Interviewer: The target is the Na+-translocating membrane potential-generating system MpsC domain-containing protein from Planctomycetia.

Target sequence: MPATAVLKSRSSLEIEISRAIIRFEKEYMGRGPLETKTYVIDDLVVIRLKDVLTLAERKLIETQRDRSAYLVKQSRNELLAAARPMLEAVVRDITGVDVQSVHTDLSTRTGERIIVVTLKERLRFGDCDEGRVA

Starting minibinder: DDYDDLRKEFARQYTRVFRRTLRDLRDIIDDLEDRLDDGDDDDLEREIEVFEDYRDDFSDLFPRVRRRLRNFNRRDLLRDDDDD

The predicted pose of the binder on its target:
Amino acid sequence: MPATAVLKSRSSLEIEISRAIIRFEKEYMGRGPLETKTYVIDDLVVIRLKDVLTLAERKLIETQRDRSAYLVKQSRNELLAAARPMLEAVVRDITGVDVQSVHTDLSTRTGERIIVVTLKERLRFGDCDEGRVA
Amino acid sequence: DDYDDLRKEFARQYTRVFRRTLRDLRDIIDDLEDRLDDGDDDDLEREIEVFEDYRDDFSDLFPRVRRRLRNFNRRDLLRDDDDD
Repeated sequence: MPATAVLKSRSSLEIEISRAIIRFEKEYMGRGPLETKTYVIDDLVVIRLKDVLTLAERKLIETQRDRSAYLVKQSRNELLAAARPMLEAVVRDITGVDVQSVHTDLSTRTGERIIVVTLKERLRFGDCDEGRVA
Repeated sequence: DDYDDLRKEFARQYTRVFRRTLRDLRDIIDDLEDRLDDGDDDDLEREIEVFEDYRDDFSDLFPRVRRRLRNFNRRDLLRDDDDD
């Protein structure tokens, strides 16, 4: 089997990662994010997921009960941790590089989740990774 | 393939998180109902409804997720559908 495929453009990888994460959020977290943006920076993959909270979760946080924000944040973070091995495998399949670590948190104030994936190696891109090759 | 073990582990862990969250919600609702019985609460009935709505939404989510995990394939996350 040839193993000679070079990575495509940076933006192509960023889009593929964003789409996989959006699908995961829709199918397993109850609601997809309003916006997703992925940035690939050497060995880092930074994923911003905007507005991931459901209406019910936002209403729960607005009650300001002692445990409301903790409950939402804890349950969502535990679900993501449970899914982490699958997400790492998907990132590996898209990038061709093993994942070293995953760091994430959810802001209950803004509804934004940020995921930072570190890779074991820098990604290689073709000559069109400047993002504008027509 | 190697995703089948990951899928099974995710399904097991999802179930644990789901059950704990529902238990925590039940405990919170019980506490609010006790406070309502103590008679200090123009807004407690409304707040109880908010927690009950979240519990119901979360309960509706679980069978959908379990069904999708039963049929999960990593290519479903990678492959674009026509309506991506």

Designer: Every structure and binding effect discussed here is computed, and none is measured in a laboratory.

Interviewer: The first round changes the binder's V to L at position 17, R to I at 68 and D to F at 84. What happens?

Designer: It comes out far behind the starting design, our template, in the prediction. Binder V17 rests against target E78 and L79, while binder R68 hydrogen-bonds to the backbone of target E27, which an isoleucine side chain cannot do. The variant has no reliable modelled placement, so the cause is uncertain.

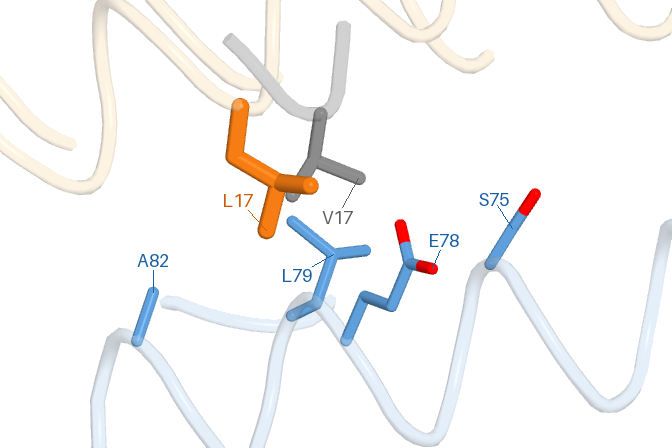
V to L at position 17 near target E78 and L79, with the old side chain gray, the new one orange and target residues blue. Throughout, dashed lines are the polar contacts of just the one model drawn; the text goes by what most predictions agree on, which may be fewer bonds.

Interviewer: What about R to M at position 20, L to Y at 25 and L to Y at 77?

Designer: The prediction puts that well behind, with no dependable pose. Methionine cannot keep binder R20's salt bridge to target E78. The tyrosines may also crowd spots where the binder's leucines meet target L71, R23 and F24.

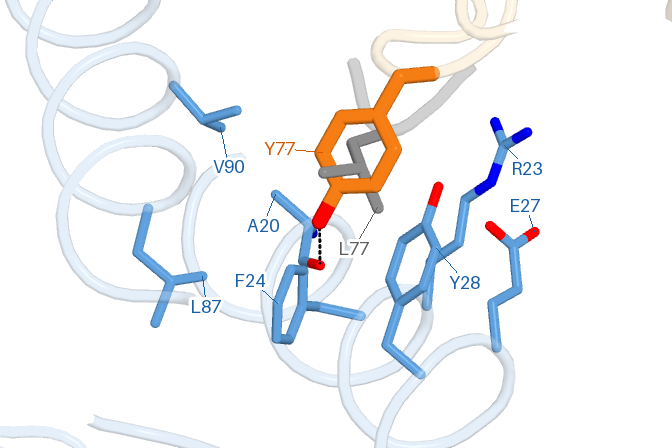
L to Y at position 77, beside target R23, F24 and Y28.

Interviewer: Round three has V to K at position 17, R to Q at 68 and L to V at 77.

Designer: It comes out a long way behind, and its predicted placement is uncertain. Lysine brings a charge beside target L79, glutamine removes one near target E27, and valine may be too short to reach target F24. Any could contribute.

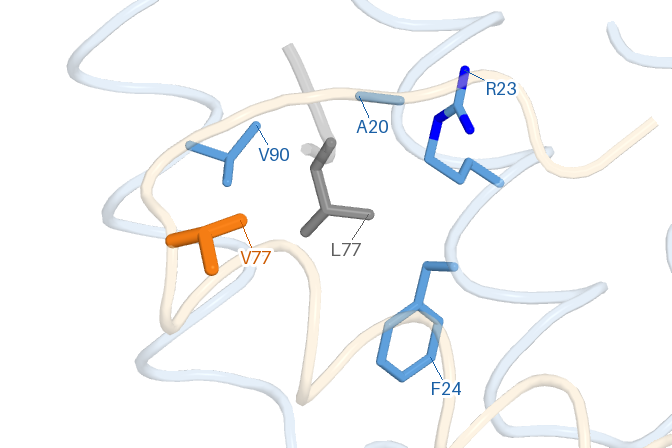
L to V at position 77, overlaid on the template's pose near target R23 and F24.

Interviewer: And Y to V at position 14, Y to F at 54 and D to W at 80?

Designer: Behind in the prediction, without a trustworthy pose. Binder Y14 covers target L79, and valine offers much less surface. Binder Y54 lies against target A56, E57, L60 and L71; phenylalanine keeps its ring but drops the hydroxyl. Their effects cannot be separated from that of the added tryptophan.

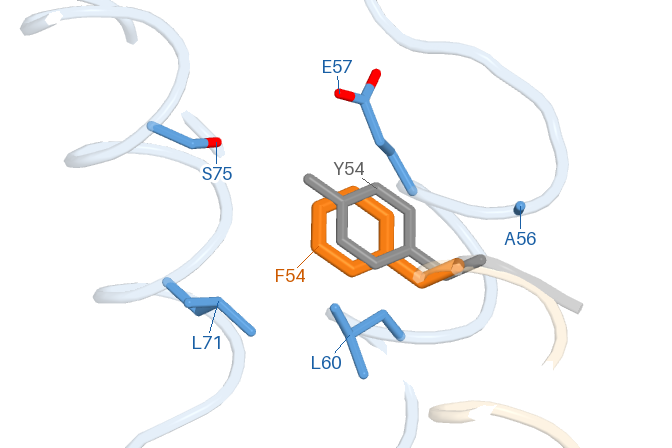
Y to F at position 54, among target E57, L60, L71 and S75.

Interviewer: Next come F to G at position 10, T to L at 21 and L to Y at 25.

Designer: This variant lands far behind in the prediction and finds no convincing placement. Binder F10, in the first helix, fills a hydrophobic patch made of target F24, Y28, A82, A83 and M86. Glycine would empty it and tends to weaken helices, making it a plausible but unproven culprit.

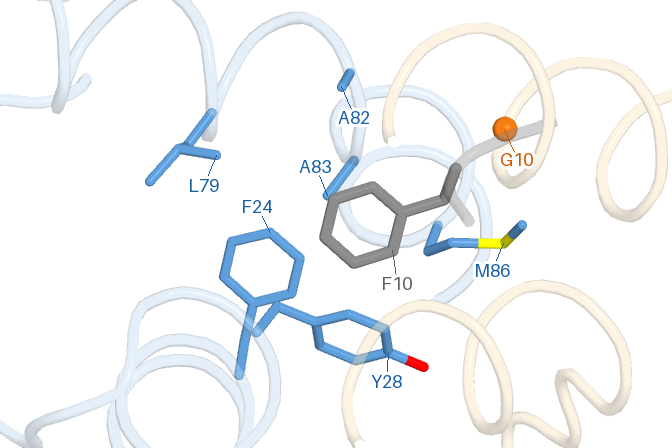
F to G at position 10, facing target F24, Y28, A83 and M86.

Interviewer: How do L to Y at position 69, D to N at 76 and L to R at 77 fare?

Designer: They come out far behind, with the predicted pose unresolved. Binder L69 touches target Y28, where a ring may not fit. Arginine at binder position 77 would place a positive charge beside target R23 and the nonpolar F24. Binder D76 bonds through its backbone, which asparagine could in principle preserve.

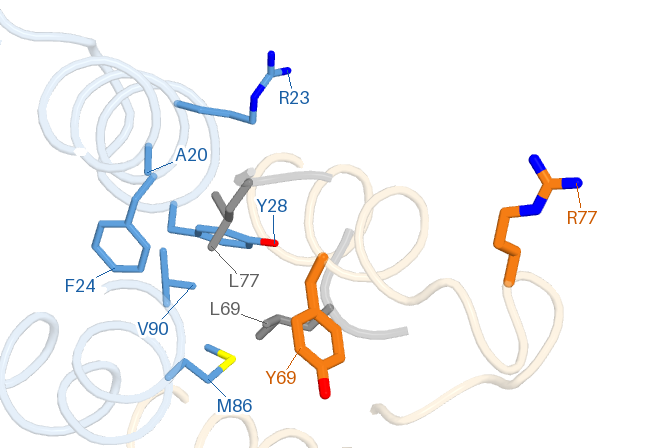
L to R at position 77 and L to Y at 69, overlaid on the template's pose near target R23, F24 and Y28.

Interviewer: Round seven makes L to F at position 25, F to T at 51 and D to Q at 84.

Designer: The prediction leaves it behind the template. Binder F25 keeps target L71 and adds L60, but binder T51 only grazes L60, which the old ring rested on. Position 84 makes no lasting contact either way, and binder D81 loses its salt bridge to target R23. I suspect these losses outweigh the gain.

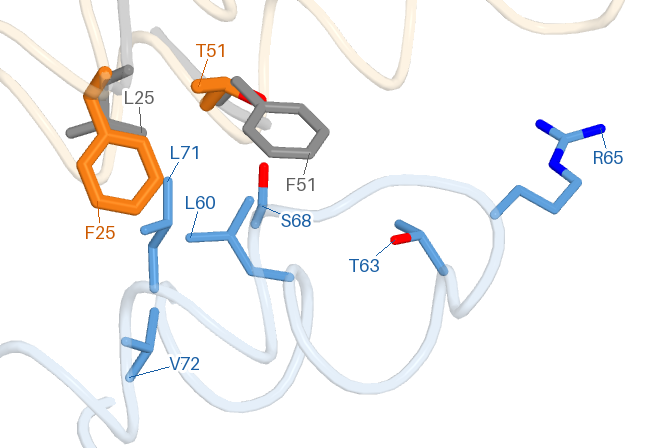
F to T at position 51 and L to F at 25, around target L60, S68 and L71.

Interviewer: What follows from E to A at position 47, Y to W at 54 and R to A at 79?

Designer: A variant far behind in the prediction, with no secure pose. Alanine removes binder E47's salt bridge to target R65, and tryptophan may be too broad for the space between target E57, L60 and L71. Binder R79 bonds to target R23 through its backbone, so that mutation is harder to interpret.

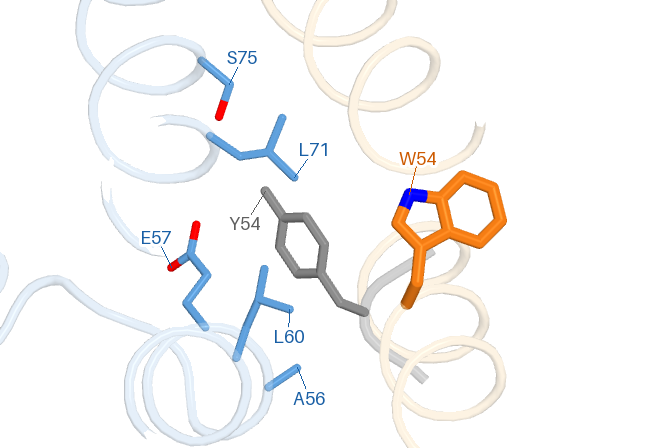
Y to W at position 54, overlaid on the template's pose near target E57, L60 and L71.

Interviewer: Now take Y to V at position 14, R to Q at 20 and D to E at 80.

Designer: That comes out behind, its predicted placement unclear. The binder again gives up a ring against target L79 and a charge opposite target E78. Binder D80 only brushes target R19 and R23, and glutamate keeps its charge, so it seems the mildest mutation.

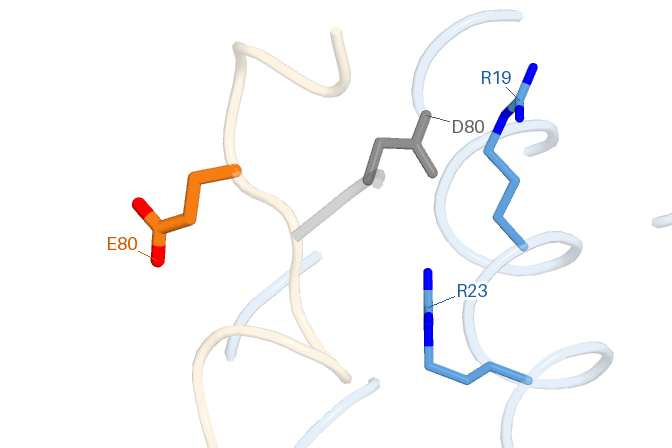
D to E at position 80, overlaid on the template's pose beside target R19 and R23.

Interviewer: And R to I at position 7, L to D at 69 and R to L at 79?

Designer: Also behind in the prediction, and lacking a reliable pose. Binder R7 hardly reaches target M86, and R79 bonds through its backbone. The clearest chemical concern is aspartate at binder position 69, replacing nonpolar contact with target Y28 by a charge.

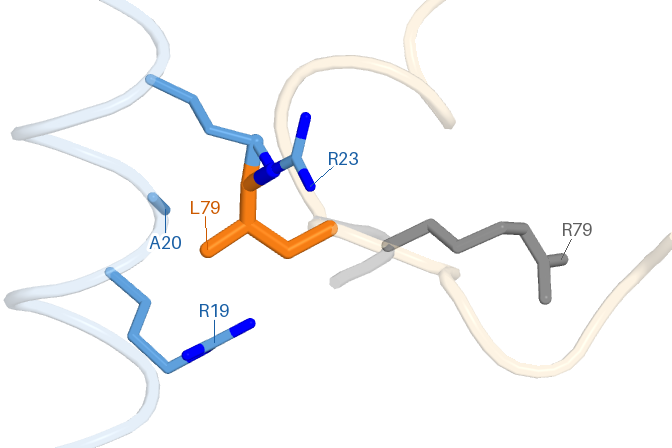
R to L at position 79, near target R19, A20 and R23.

Interviewer: Round eleven brings L to W at position 6, R to Y at 68 and D to Y at 84.

Designer: It falls far behind in the prediction, with no settled placement. Binder L6 fits against target P85 and M86, where tryptophan could be too bulky. Tyrosine at binder position 68 also removes the flexible, positive side chain next to target E27.

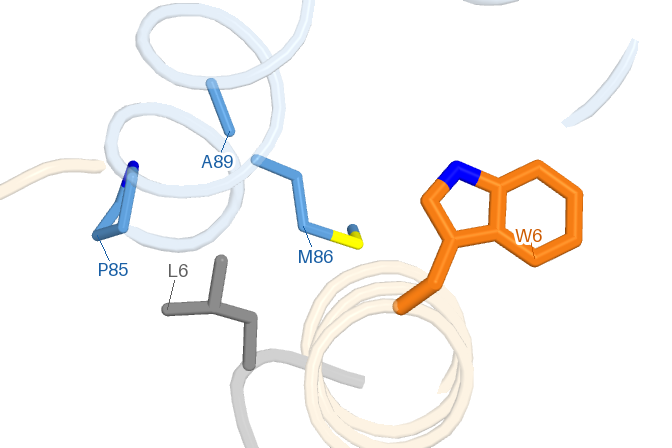
L to W at position 6, overlaid on the template's pose against target P85, M86 and A89.

Interviewer: What about V to A at position 50, F to Y at 51 and R to K at 68?

Designer: This comes out ahead in the prediction and becomes the template, carrying all three mutations forward. Binder Y51 keeps the ring on target L60 and adds hydrogen bonds to target R67 and S68. The smaller A50 still touches target K59 and L60 but leaves T63. Binder K68 stays against target E27, though without the backbone bond or the contact with Y28.

Elsewhere, binder E47 and E49 gain salt bridges to target R67 and K59 respectively, while binder R35 now sits near the like charge of target R67 instead of R65. The new polar contacts may explain the gain, but no mutation is isolated.

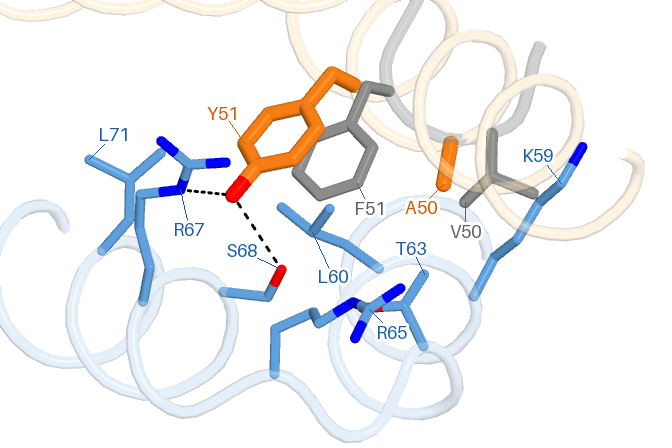
F to Y at position 51 and V to A at 50, near target K59, L60, R67 and S68.

Interviewer: On that template, what do T to N at position 21, V to F at 65 and R to A at 74 do?

Designer: They put it far behind in the prediction. Binder A74 touches target M86 but cannot keep the salt bridge to target D93. Binder position 21 still skims target S75, and 65 still meets target Y28. However, binder L69 loses Y28, perhaps displaced by the new ring, and binder Y51 loses its bond to target R67.

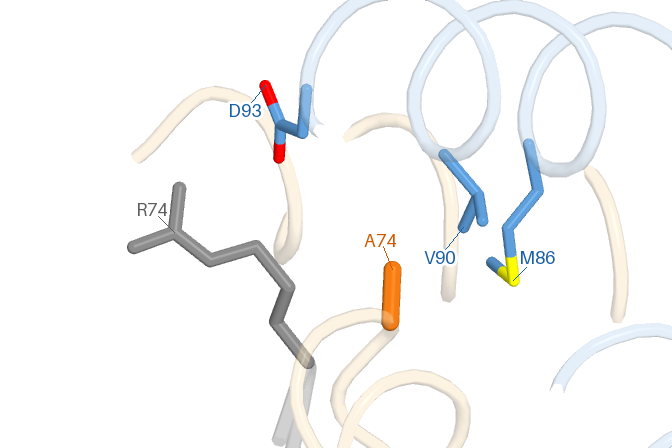
R to A at position 74, with target M86, V90 and D93.

Interviewer: Then F to L at position 18, Y to L at 54 and D to N at 57?

Designer: The variant comes out well behind in the prediction. In the template, binder Y54 lies on target E57, L60 and L71 and hydrogen-bonds to S75; leucine makes only glancing contact and no such bond. Binder N57 loosens from target A56, and Y51 loses target R67. Binder L18 retains target L79, so I suspect the second helix suffers most.

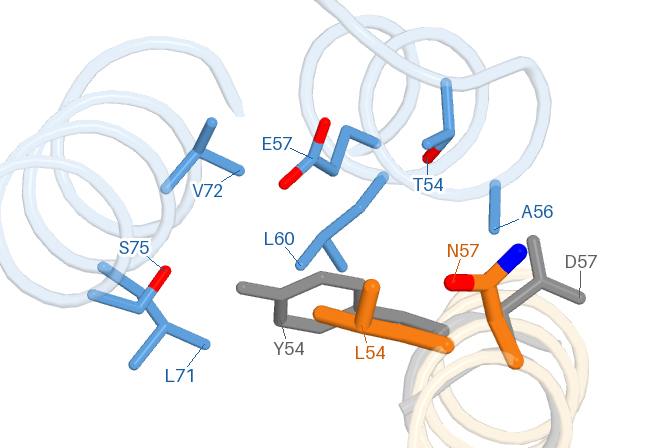
Y to L at position 54 and D to N at 57, near target A56, E57, L60 and S75.

Interviewer: How about E to Q at position 47, D to L at 57 and L to M at 77?

Designer: Behind the template, according to the prediction. Neutral binder Q47 touches target Q64 but loses the salt bridges to R65 and R67, a likely cost. Binder L57 shifts from target A56 to T54 and E57. Binder M77 keeps target F24 and V90, trading packing on R23 for a backbone bond. Binder Y51 also loses its bond to target R67, and binder F58 leaves target L79.

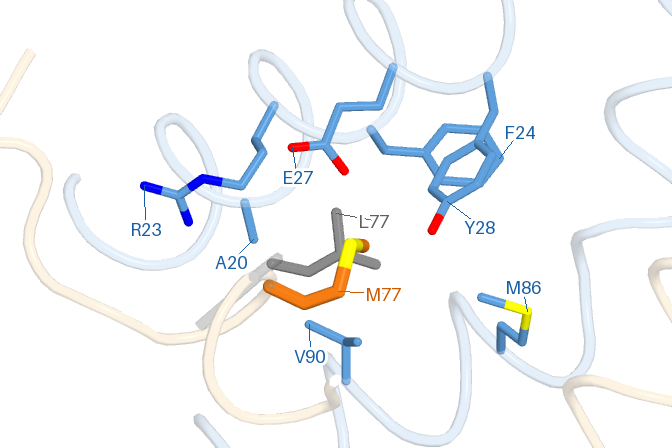
L to M at position 77, among target R23, F24 and V90.

Interviewer: And F to M at position 10, L to F at 61 and L to I at 77?

Designer: That comes out far ahead in the prediction and becomes the template. Flexible binder M10 keeps target Y28, A83 and M86, exchanging A82 for F24. Binder F61 extends beyond target M29 and G30 to Y28 and R31. Binder I77 keeps target R23, F24 and V90, adding A20, Y28 and a backbone bond to R23.

Binder Y3 and D57 gain hydrogen bonds to target V90's backbone and T54 respectively, and binder Y14 reaches target A82. Binder E47 and Y51 lose their links to target R67, and binder F58 leaves target L79. Fuller packing around target F24 and Y28 probably outweighs those losses, though the mutations share the credit.

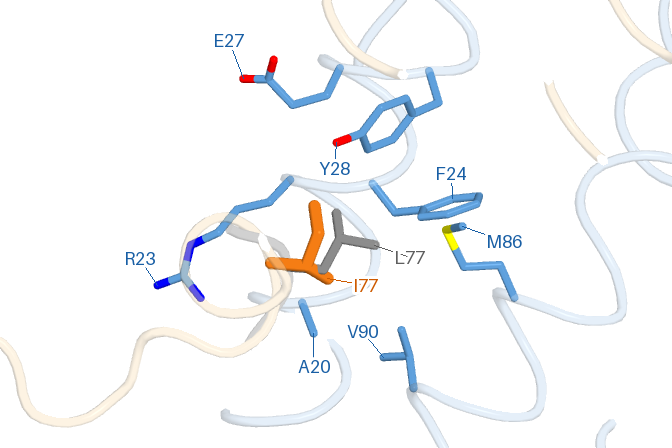
L to I at position 77, surrounded by target A20, R23, F24, Y28 and V90.

Interviewer: Which design is best overall?

Designer: That last one, which combines the mutations of rounds twelve and sixteen. It comes out far ahead of the start in the prediction, with a confidently modelled interface.

Final sequence: DDYDDLRKEMARQYTRVFRRTLRDLRDIIDDLEDRLDDGDDDDLEREIEAYEDYRDDFSDFFPRVRRKLRNFNRRDILRDDDDD

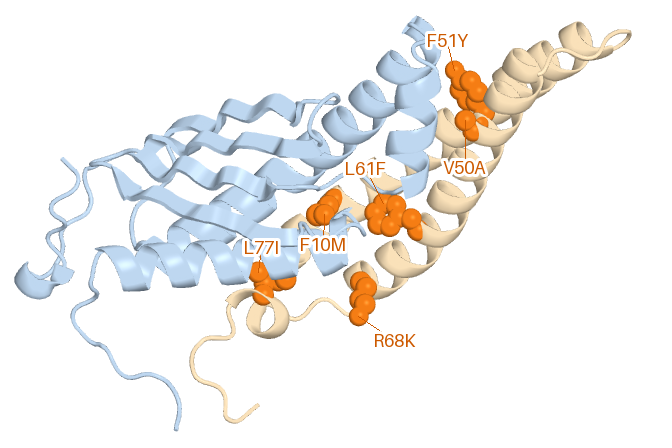
The final complex, with the target pale blue, the binder pale orange and side chains that differ from the start as orange spheres.

Interviewer: What does this target want from a binder?

Designer: The predictions favor close nonpolar packing around target F24, Y28 and M86, supplied by binder L6, M10, F61, V65, L69, F72 and I77. They favor rings at binder positions 14, 51 and 54, against target L79, L60 and L71, with Y54's hydroxyl reaching target S75. Around these sit complementary charges: binder R20 with target E78, E47 with R65, K68 with E27 and R74 with D93.

Because mutations come in groups, the warnings are tentative. The predictions lean against stripping those charges, swapping those rings for small side chains, putting glycine at binder position 10, adding charge at 69 or 77, and forcing bulkier rings into 6, 25, 54 or 77.